# Designing a minibinder against a charged helical face of phosphoribosyl-ATP pyrophosphatase

A surface rich in charged side chains is hard to bind, because a partner must replace the water around those charges while finding enough nonpolar area to pack against. Phosphoribosyl-ATP pyrophosphatase from a Clostridiaceae bacterium presented such a site, a helical face with leucines set among acidic and basic residues. The binder was a 65-residue minibinder with two helices. All structures and effects on binding described here were computed, and none was measured.

Target sequence: MQKENNILEDLYELSEDRRKNRVVASYTNYLQDRGPDYITRKVGEESLELILALKDRNREDIIHEAADVLYHLTVALEDANIRWSEISEELKIRRKNDDDKYNVKEQHNY

Starting binder sequence: GFSPEEKKELKKEDMKRLKANHKRIDKRFLELIAKAGGDERENLKALLKASRAFFKRQPKIIKAQ

Co-folded model of the target and the binder:
Amino acid sequence: MQKENNILEDLYELSEDRRKNRVVASYTNYLQDRGPDYITRKVGEESLELILALKDRNREDIIHEAADVLYHLTVALEDANIRWSEISEELKIRRKNDDDKYNVKEQHNY
Amino acid sequence: GFSPEEKKELKKEDMKRLKANHKRIDKRFLELIAKAGGDERENLKALLKASRAFFKRQPKIIKAQ
């Protein structure tokens, strides 16, 4: 069963828990204290690092930077009160409506 | 939250880290561009431009924190 090992949901719940139950030296608490502009900057910086790691084709760096992106993105989503399930539902809608050719209509409607 | 004195020090630290990160990332893009040719080089130049735009926007955000 996959429900017990969804790490992205676990990280989201960790972020929620840290708001209620502070932990000494918690990096998650630190991000929450710094606020959404700081968290957003971290997402951007880690995304650039991931781009560089992908261009370098360094497996360990790619895994490291992708994990950093996902972690900081999760804290940002939790700060915005957007659950990973909402993201998953959006992606399911795109797949249901999607053949690769017709992703073009989403680009043209905005 | 943070006291006024703490916020002032954090802004200084944020600016310092921002400049260091910008310089390091910029250098990495330039190194990749120097090795690339054709369409890959043009794509990397576009990514460098986006990276520079990202960093250029951050000082205003830091000041408003």

## The second helix and the N-terminal loop

In the first trial, the binder edits Arg28→Leu/Ser51→His/Phe54→Val/Gln65→Leu seemed to diminish predicted affinity sharply. The variant could not be placed reliably on the target. Binder Phe54 had covered target Arg41, Gly44, Glu45 and Leu48, a span probably too wide for valine, although any of the edits could have contributed.

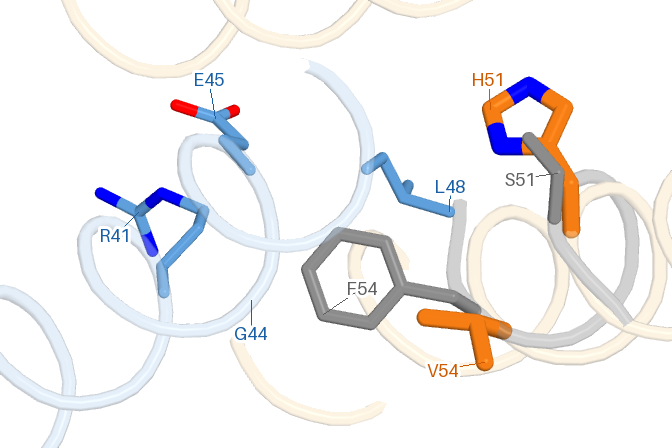
Phe54→Val and Ser51→His, laid onto the earlier design's pose, with target Arg41, Gly44, Glu45 and Leu48 (old side chains gray, new ones orange, target residues blue). The close-ups each come from a single predicted structure, whose polar contacts are dashed; the description keeps to bonds found in a majority of the models.

The Phe2→Arg/Arg24→Lys/Phe54→Leu/Gln65→Met variant was predicted to bind far worse than the best design so far, still the starting sequence. Its binding mode was unresolved. It had lost two aromatic rings, along with the amide through which binder Gln65 hydrogen-bonded to target Arg41.

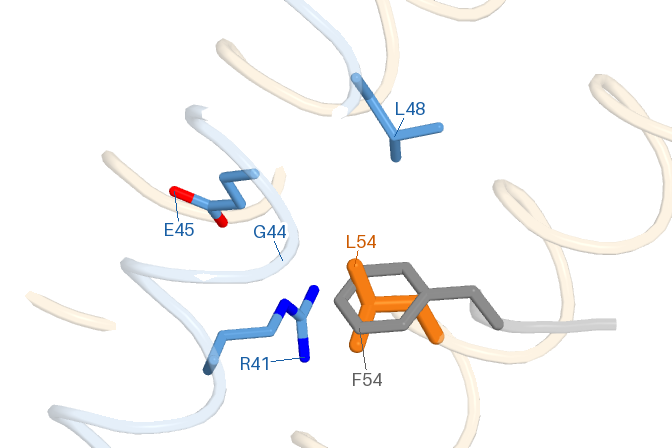
Phe54→Leu with target Arg41, Gly44, Glu45 and Leu48.

The Phe2→Arg/Leu32→Glu variant was expected to bind worse, and its position was also uncertain. Binder Phe2 had rested on target Asp33 and Arg34, and binder Leu32 on target Lys55. Charged replacements could in principle pair with these residues, but may have been poor substitutes for nonpolar packing.

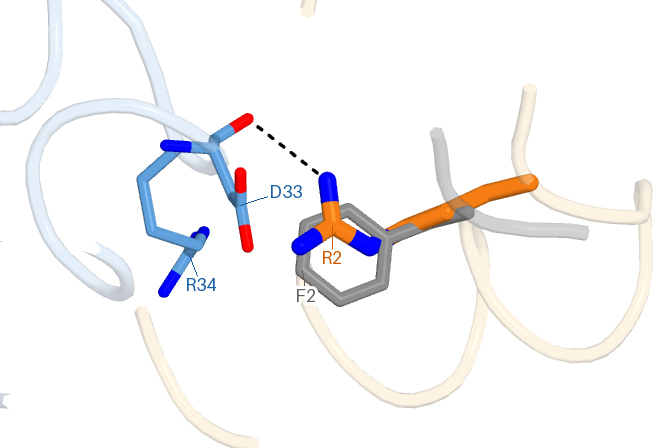
Phe2→Arg with target Asp33 and Arg34.

After Phe2→Trp/Asp14→Gly/Gln58→Glu/Ile61→His, the modelled interface was plausibly much less stable. No dependable pose emerged. Glycine removed the salt bridges from binder Asp14 to target Arg34 and Arg41 and could also have loosened the helix, though its effect was not isolated.

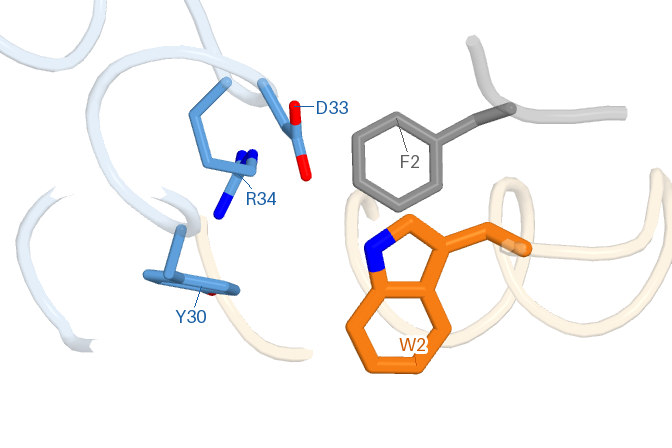
Phe2→Trp, laid onto the earlier design's pose, with target Tyr30, Asp33 and Arg34.

## Contacts along both helices

Phe2→Leu/Leu10→Glu/Arg28→Leu/Leu47→Ile appeared to cut predicted affinity heavily, leaving the complex poorly defined. Binder Phe2 and Leu10 had both packed against target Arg34, and both were altered. Leucine also could not reproduce the salt bridge from binder Arg28 to target Asp56.

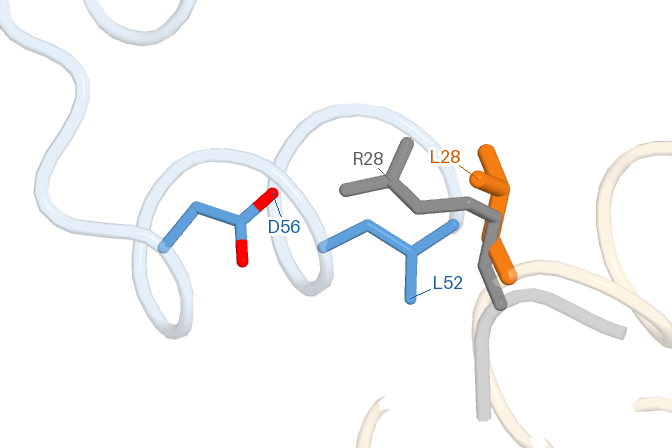
Arg28→Leu with target Leu52 and Asp56.

Next to the best design so far, Leu18→Tyr/Gln58→Met bound far worse in the prediction, with no settled orientation. Binder Leu18 had grazed target Arg41 and Glu45, while binder Gln58 lay against that same arginine. A bulky ring may have crowded this spot, or the polar amide may have been missed.

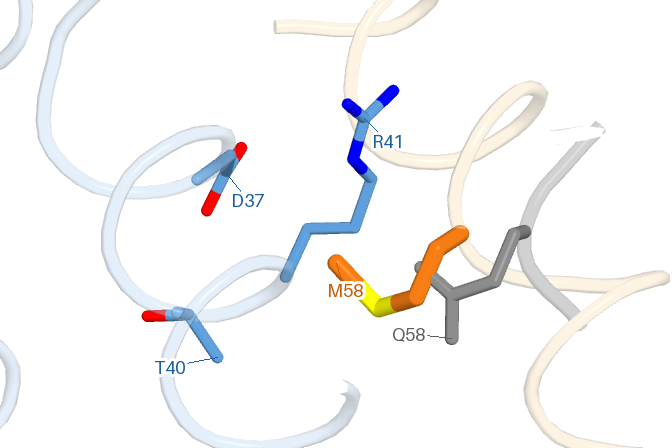
Gln58→Met with target Asp37, Thr40 and Arg41.

The Arg24→Lys/Leu44→Phe variant was computed to bind worse. Binder Lys24 kept the salt bridge to target Glu49, and binder Phe44 packed on target Lys55 as leucine had. The contacts did not explain the loss.

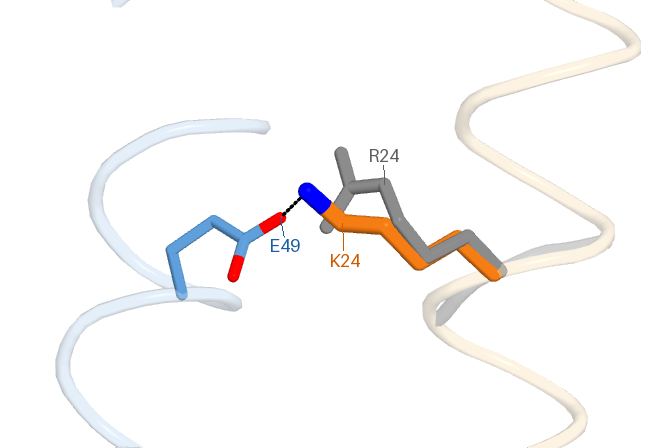
Arg24→Lys with target Glu49.

The interface after Leu18→Met/Phe54→Leu was predicted to be less stable. Binder Met18 gained packing on target Tyr38 and Arg41, but binder Leu54 reached only target Gly44 and Glu45, giving up the ring's contacts with Arg41 and Leu48. The pose shifted, taking binder Phe2 and Leu10 off target Arg34 and bringing binder Lys7 near the like charge of target Arg22. The broad ring may have helped hold the binder in register.

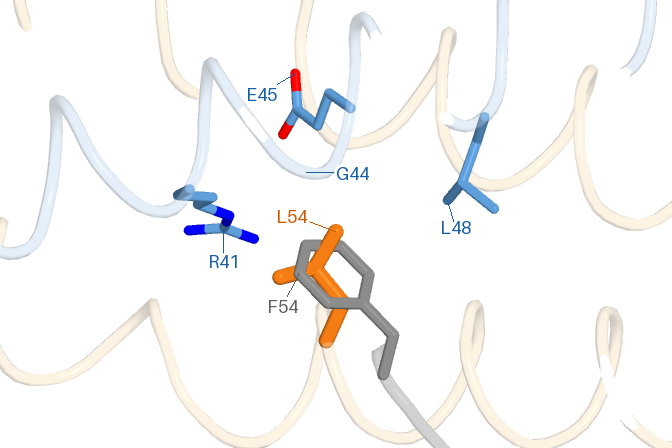
Phe54→Leu with target Arg41, Gly44, Glu45 and Leu48.

## Charged and polar positions

Arg17→Glu/Arg57→Glu seemed to enhance predicted affinity, and this variant became the best design so far. Neither arginine had made a steady contact. Binder Glu17 now formed a salt bridge with target Lys42, while binder Glu57 stayed unengaged. Binder Asn21 also gained packing on target Glu45, and binder Arg28 lost its bridge to target Asp56. The new ion pair was the likeliest explanation, although both reversals may have suited this basic end of the site.

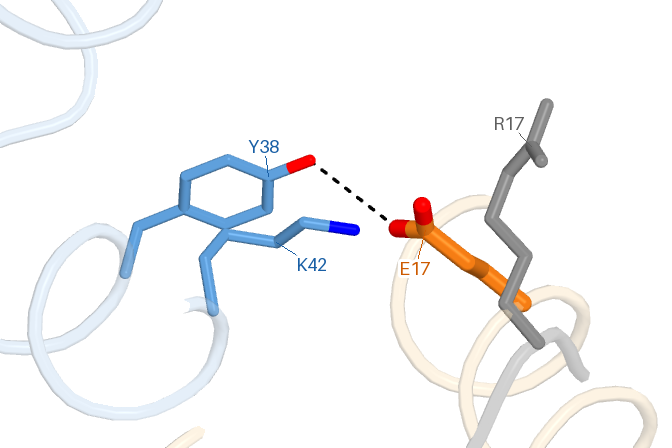
Arg17→Glu with target Tyr38 and Lys42.

Against this new reference, Asp14→Glu/Leu47→Glu/Ser51→Asn/Phe55→Ile was predicted to bind far worse. Where it would sit was unclear. Binder position 14 kept its charge but grew longer, while binder Ser51 and Phe55, both against target Leu48, changed shape. Disturbed packing around that leucine was one possible cause.

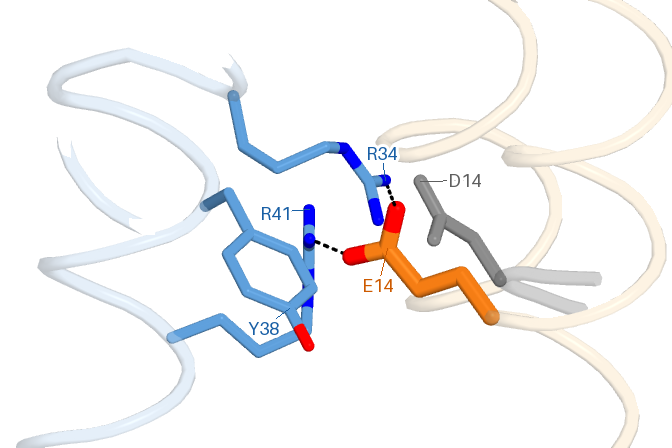
Asp14→Glu with target Arg34, Tyr38 and Arg41.

The Arg28→Met/Leu44→Val variant bound worse in the model. Binder Arg28 had by then paired with target Glu49 while packing on target Leu52, and methionine preserved only the packing. The shorter binder Val44 scarcely reached target Lys55. Either loss could have mattered.

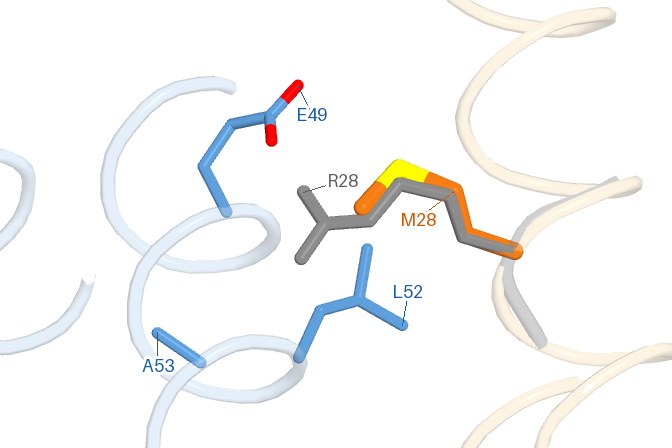
Arg28→Met with target Glu49, Leu52 and Ala53.

After Glu17→Ile/Asn21→Arg/Leu44→Lys/Phe54→Trp, the computed interface was plausibly far less stable, and no reliable placement was found. The edits removed the acid paired with target Lys42 and the asparagine hydrogen-bonded to target Glu45. They also put a positive charge where the binder had touched target Lys55 and enlarged the central ring, so no single cause could be assigned.

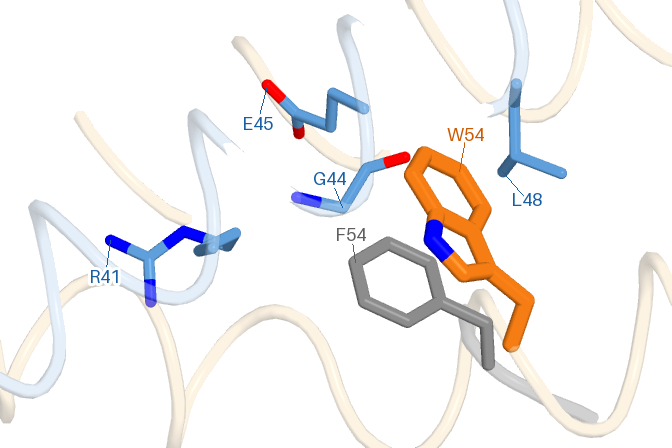
Phe54→Trp, laid onto the earlier design's pose, with target Arg41, Gly44, Glu45 and Leu48.

## The leucine patch and its surroundings

Asp14→Asn/Ile25→Leu appeared to reduce predicted affinity greatly, and the pose became indeterminate. Asparagine resembles aspartate in shape but cannot form its salt bridges to target Arg34 and Arg41. Leucine branches differently from isoleucine and may have fitted less well against target Leu48, Glu49 and Leu52.

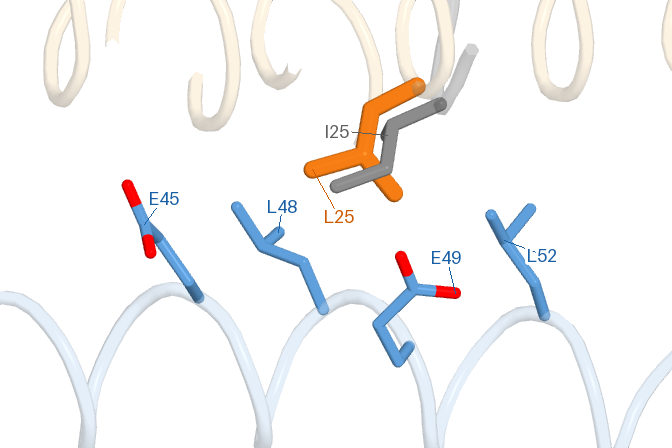
Ile25→Leu with target Glu45, Leu48, Glu49 and Leu52.

Compared with the best design so far, His22→Ala/Arg28→Lys/Ala50→Gly/Pro59→Ala was predicted to bind better, and all four edits were carried forward. Binder Lys28 retained both the bridge to target Glu49 and the packing on target Leu52. The other edited positions had no steady target contact before or after. Binder Leu18 gained packing on target Arg41, while binder Ile25 and Ile61 lost target Leu48 and Asp37, respectively. These contacts did not clearly explain the gain, although removing a proline may have steadied the second helix.

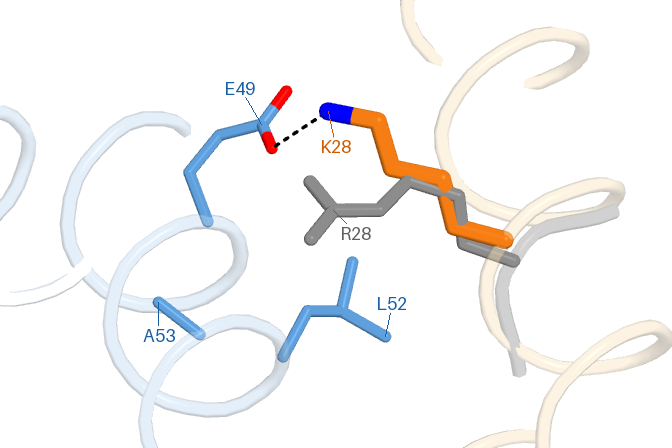
Arg28→Lys with target Glu49, Leu52 and Ala53.

The Phe29→Ile/Glu40→Gln/Ser51→Val/Ile62→Glu variant was expected to bind far worse, and it lacked a credible pose. It gave up the binder's ring on target Leu52 and its salt bridge to target Lys55. It also altered the side chains packed on target Leu48 and Arg41, potentially disturbing the whole length of the interface.

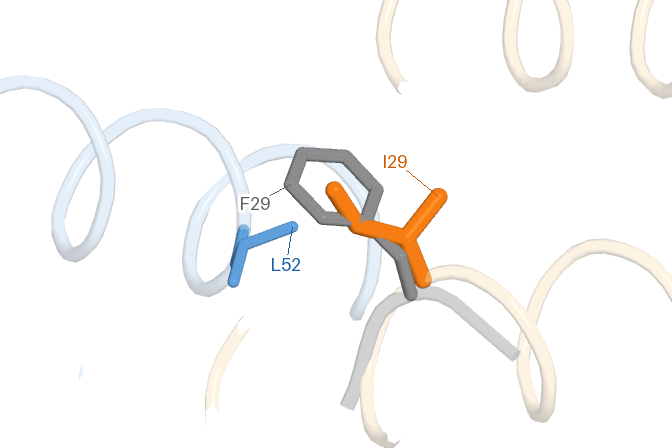
Phe29→Ile with target Leu52.

## The first helix and the target's basic end

The interface after Phe2→Glu/Leu10→Phe/Glu17→Ile/Asn21→Gln was modelled as much less stable. Binder Glu2 no longer held target Asp33 or Arg34, and binder Phe10 only brushed the latter. Binder Ile17 lost the glutamate's salt bridge to target Lys42 and hydrogen bond to target Tyr38. Binder Gln21 still packed on target Glu45 but made no hydrogen bond. Together, these losses probably loosened this end of the complex.

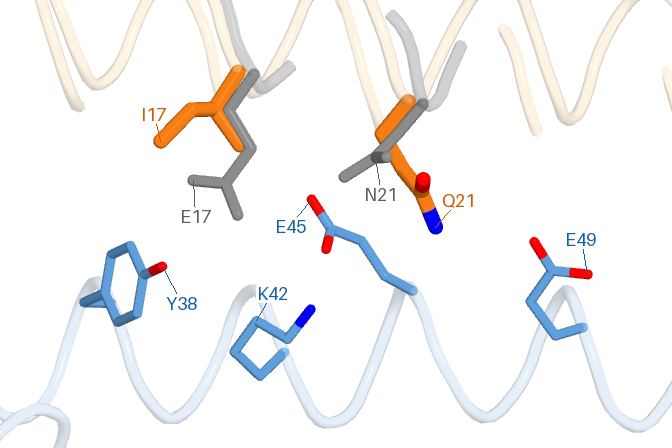
Asn21→Gln and Glu17→Ile with target Tyr38, Lys42, Glu45 and Glu49.

Leu10→Asn/Lys35→Ala seemed to diminish predicted affinity. Binder Asn10 still packed on target Arg34, and binder position 35 had no steady contact in either form. Binder Asp14 gained packing on target Tyr38, but binder Glu17 came close to the like charge of target Glu45. That repulsion, or poorer nonpolar cover for the arginine, may have accounted for the decline.

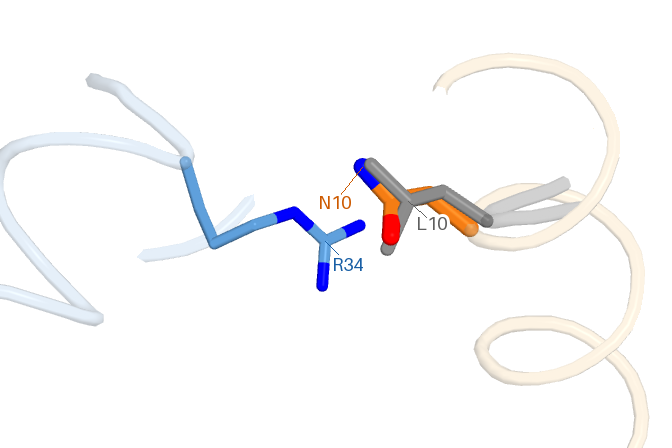
Leu10→Asn with target Arg34.

## The complex as a whole

The best design overall carried Arg17→Glu/His22→Ala/Arg28→Lys/Ala50→Gly/Arg57→Glu/Pro59→Ala. It was predicted to bind far better than the starting design, with a confidently modelled interface.

Final binder sequence: GFSPEEKKELKKEDMKELKANAKRIDKKFLELIAKAGGDERENLKALLKGSRAFFKEQAKIIKAQ

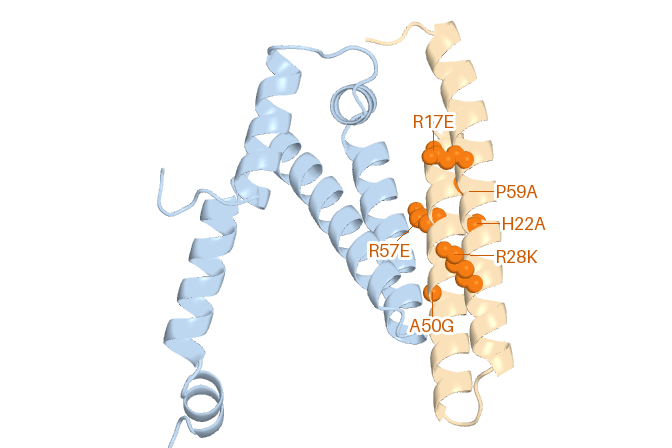
The final complex, with the target in pale blue, the binder in pale orange and side chains that differ from the start as orange spheres.

## What the target wants from a binder

The predictions favored a nonpolar center flanked by matched charges, though every trial combined edits and individual preferences remain inferences. At the center, binder Phe54 spanned target Arg41, Gly44, Glu45 and Leu48, with binder Phe55 and the small Ser51 also against that leucine. Binder Ile25 and Phe29 covered target Leu52. Nonpolar side chains also suited the long stems of basic residues, with binder Phe2 and Leu10 on target Arg34, Leu18 and Ile62 on target Arg41, and Leu44 and Leu47 on target Lys55.

Around this packing, the favored design placed acids at binder positions 14, 17 and 40, facing target Arg34, Lys42 and Lys55. Bases at binder positions 24 and 28 faced target Glu49, and the amides of binder Asn21 and Gln58 hydrogen-bonded to target Glu45 and Arg41.

The predictions disfavored variants that resized Phe54, replaced Phe2 or Asp14, removed the binder's charge at position 17 or 28, or swapped its packing leucines for polar residues. Gains came with the aromatic contacts left in place, when an idle side chain acquired a complementary charge or the edits lay mostly outside the interface.